The target is a winged helix DNA-binding domain-containing protein from Pseudonocardiaceae.

Target sequence: MSTAPRAVERPDDIPFQSMTELVGQWLAVRLRTFTSERPDPTDLLTELAFGSRIAREAMSGRWCVIAELLCTGAATSWTQLAAAMGVTPAAARDGFHQWLTNQRDLRRDTGTIGLSDEAATELDRLAGAVAW

Starting nanobody, numbered sequentially along the chain: QVQLVESGGGLVQAGGSLTLSCVASGRTFSIKVMGWFRQAPGKEREFVAAINLFVGRTNYADSVKGRFTISRDDAKNTVYLQMNSLKPEETAVYYCAALTIGILTSNEKMYSYWGQGTQVTVSS

In silico complex, binder last:
């Protein structure tokens, strides 16, 4: 059983860890708040911070899934990808292009994380080859 | 920066086994996937195996499935390639590579960091 996390006030204060670990810690603090007649406000803020971090990681992770589908050749159309995301094909493709730009910026700014120019260019090429 | 150093290459008889190691150093927290590629003389570099360092999911080239196993030791920032039942055609320079986003792919253009390679020679 996962140990309840220490109090945090902001999603960015939560150390890097897997989605499984994040969800486990969110569940541990939520068990405390759900079973309490008067939950500690610190626990409620901690639950909110973990929930917000999980949502952010899940939303950003969609682009990695699309990148993998592109790299394996499993993506048949932007209509297919958009349907899985619950958005329009234009929103899916534009969002992916913006994500590539952000990943290039991350590499430039940090020197290590994000995508190299070569990787981003390859993903852009693959994305452009996929039908609407 | 991230540096990758392979070791464990050498000469082995056909049907034999060998374990390659790849040690990562530098900003290793940025690495999400590590993989192995190989290049035989006069041939293009080809994918061998990859592992997602956070969830442990693996991908193997069809030619090595069931004979090769990729694994990791997070405490040592090391990835291993256990190669069993080696064939002479698997003589090649084996390269370790690292990727900084969490996609498991055989596309070598996605990998940002590369080791210098280690020679594996399988004698008949």

All structures and binding outcomes here are computed predictions, not assay measurements.

Trial 1 makes K32R in CDR1 and T100S and M110L in CDR3. With these in the sequence, predicted affinity is higher. S100 trades threonine's hydrogen bonds to target R107 and the G114 backbone for one to the T112 backbone, and rests against I113. L110 keeps methionine's contacts with target C71, A119 and L123 and adds E122. R32, like the lysine, only grazes target F16. Binder I101 also gains target C64, W99 and Q103, so better seating of CDR3 may be the cause. All three edits carry forward as the incumbent.

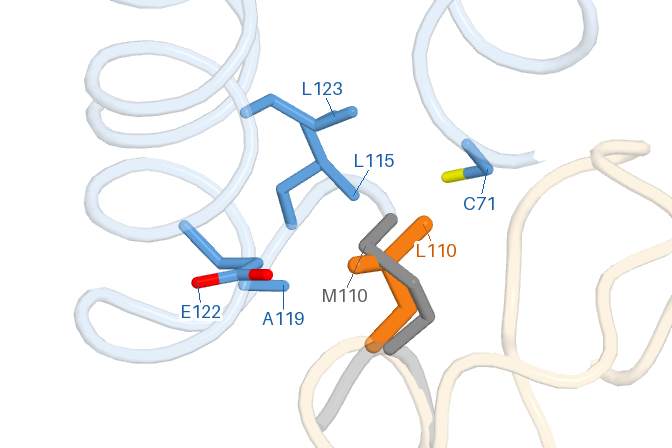
M110L beside target C71, A119, E122 and L123, with the old side chain gray, the new one orange and target residues blue. In every panel, a dashed line is a polar contact in that particular model; some don't hold up in repeat predictions, and the text doesn't count them.

Trial 2 makes L104V and N107I in CDR3. The predicted direction for binding is downward. The backbone hydrogen bond from binder 104 to target E68 disappears, and position 107 swaps its hydrogen bond to target E122 for contact with C71. Binder I101, I103 and L110 also lose some packing. Both new residues are β-branched, which may constrain the loop unfavorably. The incumbent stays.

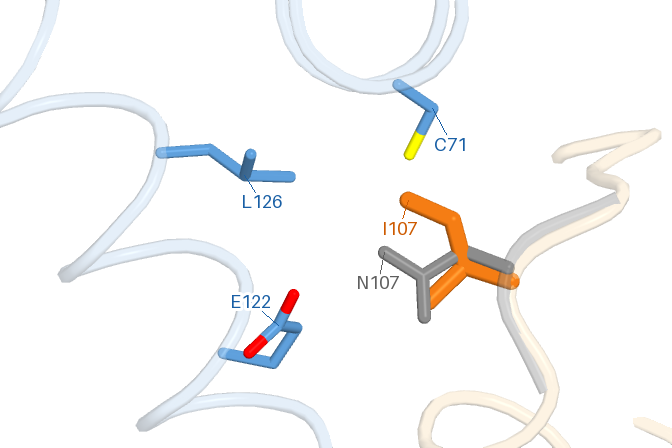
N107I with target C71, E122 and L126.

Trial 3 makes I101V and N107M in CDR3. The pair leaves the nanobody a stronger predicted binder. V101 keeps target W99 and L115, releases C64 and Q103, and adds G114. M107 gives up the hydrogen bond to target E122 but lies across C71, E122 and L126, a helical surface that its long, flexible chain plausibly covers better than isoleucine does. In CDR2, binder F54 gains target M19, L22 and E57, so the benefit may extend beyond the edited sites. Both edits join the incumbent.

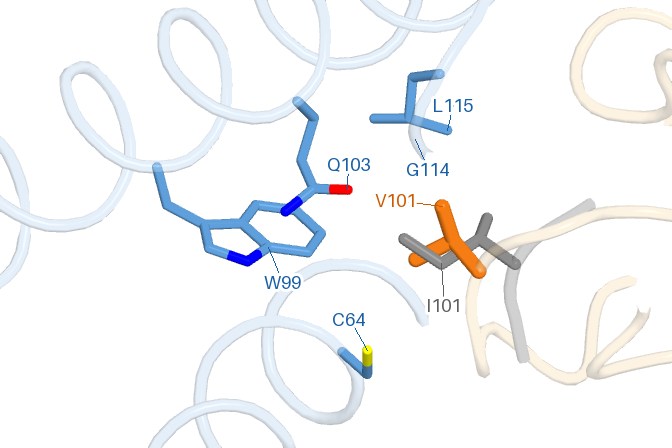
I101V with target C64, W99, Q103, G114 and L115.

Trial 4 makes F54S in CDR2 and V101I in CDR3. As a result, predicted affinity is lost. F54 sits against target F16, Q17, S18, M19, L22 and E57 and forms a backbone-to-backbone hydrogen bond with M19, whereas serine makes no lasting contact. I101 regains target C64 and Q103 but leaves G114 and L115, and binder R32 loses a salt bridge to target E57. Removing the ring is the likelier cause, though it is not tested alone. Neither edit is kept.

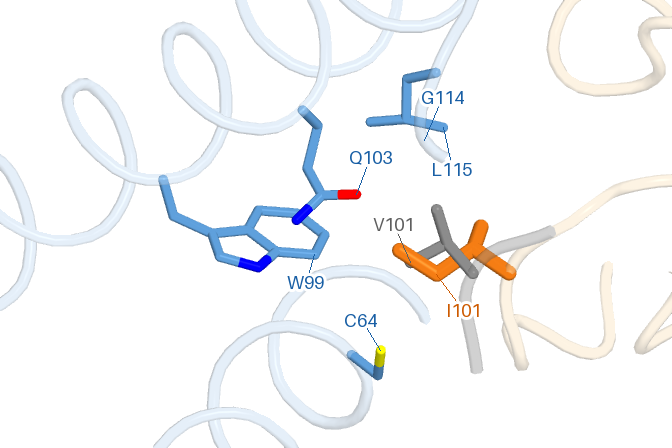
V101I with target C64, W99, Q103, G114 and L115.

Trial 5 makes I103L and L110F in CDR3. Computed affinity for the target worsens. L103 holds target A67 and E68 but loses C64. F110 adds target C71 to the leucine's A119, E122 and L123, yet the extra coverage brings no net gain. Binder R27 also loses its contacts with target T110 and T112, suggesting that the altered shapes shift the fit elsewhere. The incumbent stays.

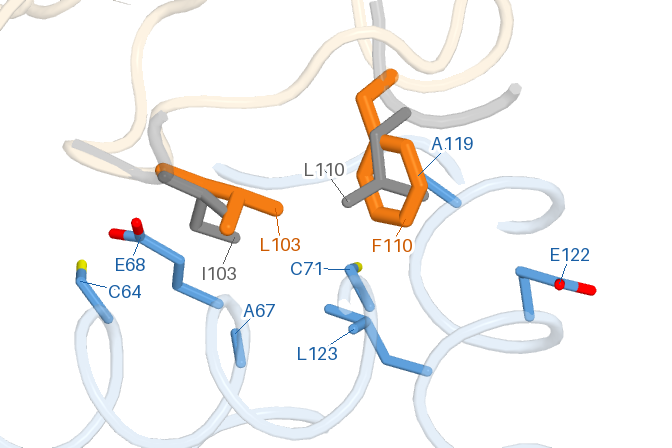
L110F and I103L with target C64, A67, E68, C71, A119, E122 and L123.

Trial 6 makes L53F in CDR2 and I103L in CDR3. With these, the design likely ranks below the incumbent in predicted binding. Position 53 only brushes target F16, and the ring adds just a light touch on S18. L103 again loses target C64, and binder L104 loses its backbone hydrogen bond to target E68. Since I103L appears with different partners in two setbacks, isoleucine's shape probably suits this helix better. Both edits are dropped.

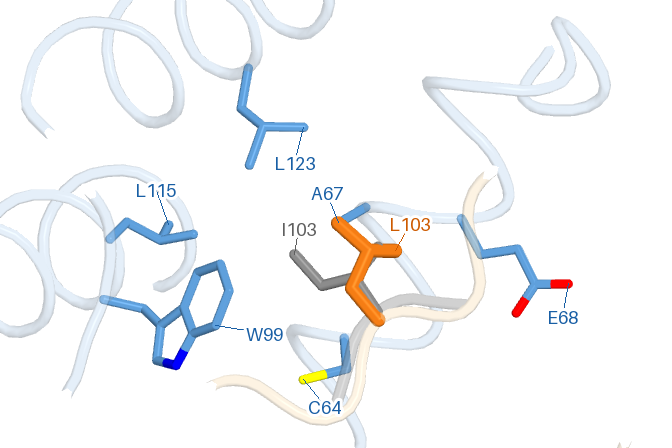
I103L with target C64, A67, E68, W99, L115 and L123.

Trial 7 makes S100N and S112H in CDR3. Once they are in the sequence, expected affinity is lower. N100 keeps the hydrogen bond to the target T112 backbone but loses contact with I113. H112 preserves serine's hydrogen bond to target R107 and also leans against it. Binder R27 and Y113, however, lose their hydrogen bonds to the target backbone at T110 and T112. The larger side chains may displace their neighbors along this target loop. The incumbent stays.

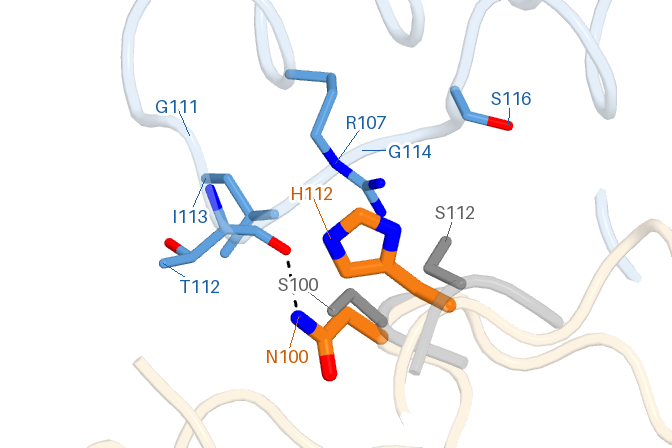
S100N and S112H with target R107, G111, T112, I113 and G114.

Trial 8 makes R57Y in CDR2 and S100D and I103T in CDR3. Predicted binding moves sharply downward. The variant cannot be placed reliably on the target, so only the old contacts offer clues. Tyrosine cannot form R57's salt bridge to target E68, aspartate puts a charge where S100 meets the target T112 backbone, and threonine offers less nonpolar surface to target C64 and A67. Any of these could be responsible, and none is kept.

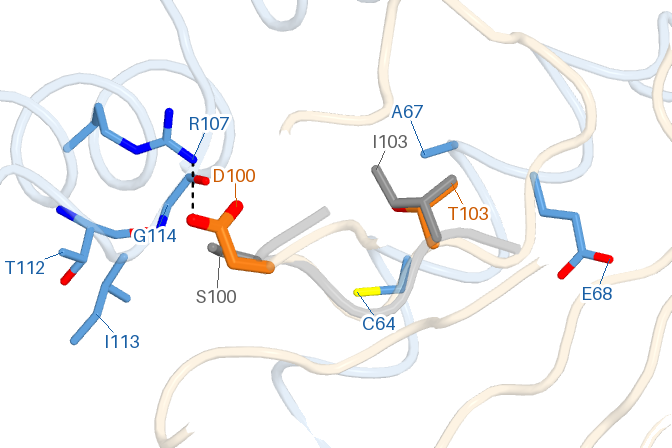
I103T and S100D with target C64, A67, E68, R107, T112, I113 and G114.

Trial 9 makes F29D and S30I in CDR1. They leave the nanobody a stronger binder in the prediction. S30 only skims target T112 and I113, while isoleucine settles against both, plausibly a better match for their nonpolar surfaces. F29 has no persistent contact, and D29 just grazes target F16. Binder S100 gains hydrogen bonds to target R107 and the G114 backbone. The improvement comes despite lost contacts from binder R27, the loss of R32's salt bridge, and framework D74 approaching the like-charged target E21. Both edits join the incumbent.

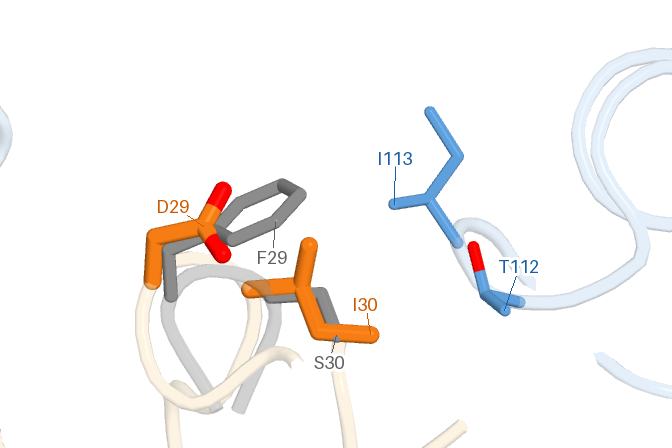
S30I and F29D with target T112 and I113.

Trial 10 makes L110I and Y113M in CDR3. Predicted affinity is essentially neither gained nor lost. I110 meets target A119 and L123 just as leucine does. M113 loses tyrosine's hydrogen bond to the target T112 backbone, while binder T105 gains target C71 and binder I103 loses target E68. Either aliphatic side chain seems to serve at 110, and the tyrosine's bond appears dispensable in this combination. The incumbent stays.

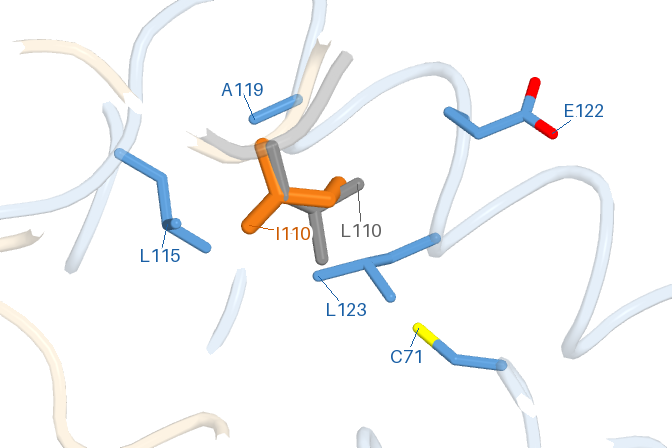
L110I with target C71, L115, A119, E122 and L123.

Trial 11 makes S100H and S112A in CDR3. Modelled affinity worsens greatly. H100 retains serine's hydrogen bonds to target R107 and the T112 and G114 backbone, and adds packing along T112 to G114. A112 cannot hydrogen-bond to target R107, and binder I30 loses target T112. These changes do not readily explain so large a drop, though the histidine may be crowding the loop. Neither edit is kept.

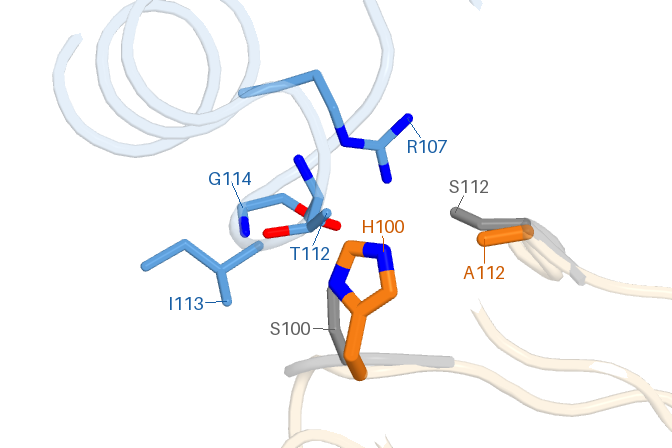
S100H and S112A with target R107, T112, I113 and G114.

Trial 12 makes F54Y in CDR2 and L104R in CDR3. With them, the design is predicted to rank far below the incumbent. Y54 keeps only target F16, losing S18, L22, E57 and M19, including the backbone hydrogen bond. The site may have no room for the added hydroxyl. R104 keeps its backbone hydrogen bond to target E68 and adds a salt bridge, but binder R57 loses its own bridge to that glutamate, so the charge pair is merely exchanged. The incumbent stays.

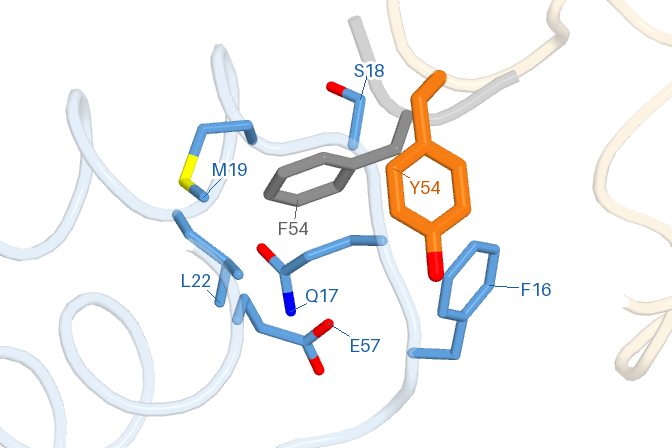
F54Y with target F16, Q17, S18, M19, L22 and E57.

Trial 13 makes F54D in CDR2 and S112A in CDR3. With both in place, predicted affinity is lower. D54 retains only target S18, and a short acid is probably ill suited to nonpolar F16, M19 and L22 and acidic E57. A112 again loses the hydrogen bond to target R107. The drop is smaller than in trial 11, which shares S112A, hinting that S100H adds a cost of its own there. Both edits are dropped.

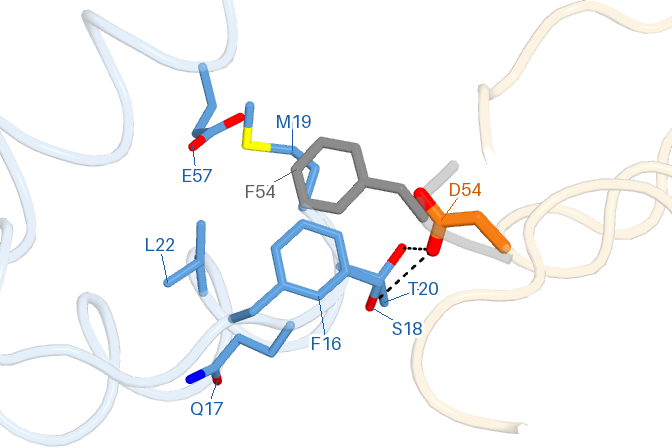
F54D with target F16, S18, M19, L22 and E57.

Trial 14 makes S100T and V101T in CDR3. Predicted binding shows no clear movement either way. Of serine's hydrogen bonds, T100 keeps only the one to the target G114 backbone. T101, similar in shape to valine, holds target G114 and L115 but loses W99. Binder I103 and L104 lose their hold on target E68, while T105 gains C71. The contacts do not explain why these losses cost so little. The incumbent stays.

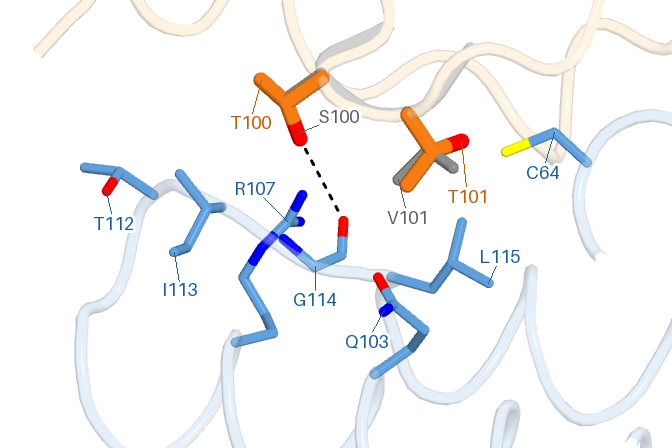
S100T and V101T with target C64, Q103, R107, T112, I113, G114 and L115.

Trial 15 makes G102N, I103H and Y113T in CDR3. They leave the nanobody a much weaker predicted binder. No dependable bound structure emerges. G102 lies close to target C64 and E68, where a side chain may not fit, and histidine replaces the isoleucine that covers target C64, A67 and E68. Threonine removes the tyrosine at 113, although trial 10 tolerates its loss, which points toward the other two edits. None is kept.

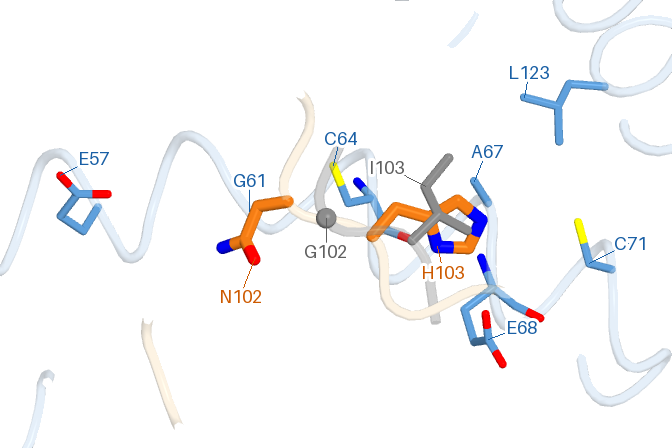
I103H and G102N with target E57, G61, C64, A67, E68, C71 and L123.

Trial 16 makes F54M in CDR2 and I103N in CDR3. As a result, a great deal of predicted affinity is lost. The bound arrangement is again too uncertain to read. Methionine lacks the flat ring that sits among target F16, M19 and L22, and asparagine brings a polar amide to target C64 and A67. Disturbing both patches together may leave too little to anchor the binder. The incumbent stays.

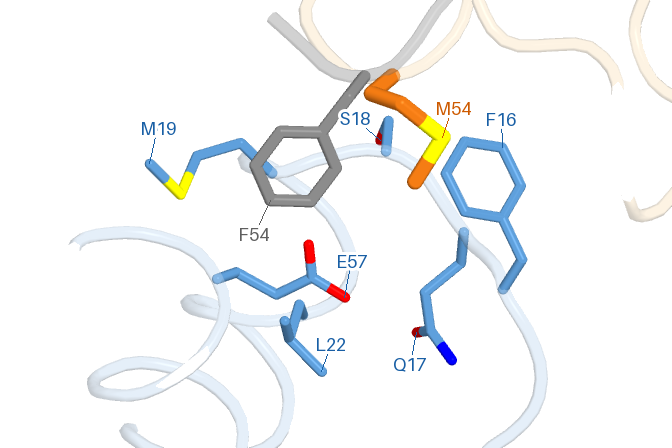
F54M, laid onto the earlier design's pose, with target F16, Q17, S18, M19, L22 and E57.

The best design is the one from trial 9, carrying F29D, S30I, K32R, T100S, I101V, N107M and M110L. It is predicted to bind far better than the start, with a confidently modelled interface.

Final sequence: QVQLVESGGGLVQAGGSLTLSCVASGRTDIIRVMGWFRQAPGKEREFVAAINLFVGRTNYADSVKGRFTISRDDAKNTVYLQMNSLKPEETAVYYCAALSVGILTSMEKLYSYWGQGTQVTVSS

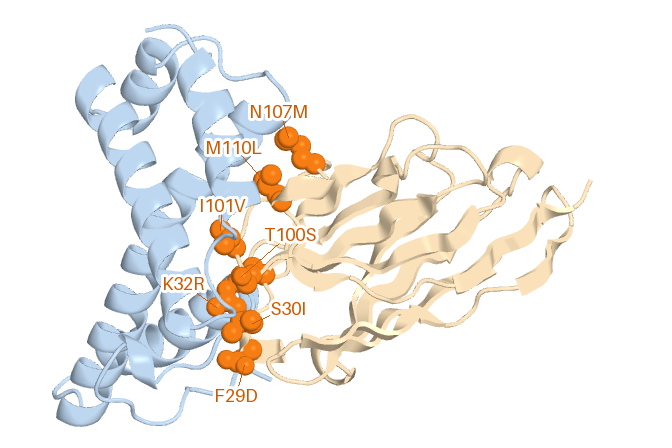
The whole final complex, with the target pale blue, the binder pale orange and side chains that differ from the start as orange spheres.

The predictions favor a binder with well-fitted nonpolar side chains, though every edit is tested in combination, so preferences at single positions are inferences. Binder F54 covers target F16, M19 and L22, and binder I103 lies against the helix bearing target C64, A67 and E68. Every variant replacing either is predicted to bind less well. Further packing comes from isoleucine at 30 against target T112 and I113, valine at 101 against target W99 and L115, methionine at 107 across target C71, E122 and L126, and leucine or isoleucine at 110 against target A119 and L123.

For polar contacts, the predictions favor small hydroxyl side chains: serine or threonine at binder 100 beside the target's T112 to G114 loop, and serine at binder 112 facing target R107. Binder R57 and K109 pair with target E68 and E122, although K109 is never varied. The changes to avoid, on this evidence, are larger or charged residues at 100, polar residues at 103, an arginine at 104 competing for target E68, and even seemingly conservative swaps such as F54Y and I103L.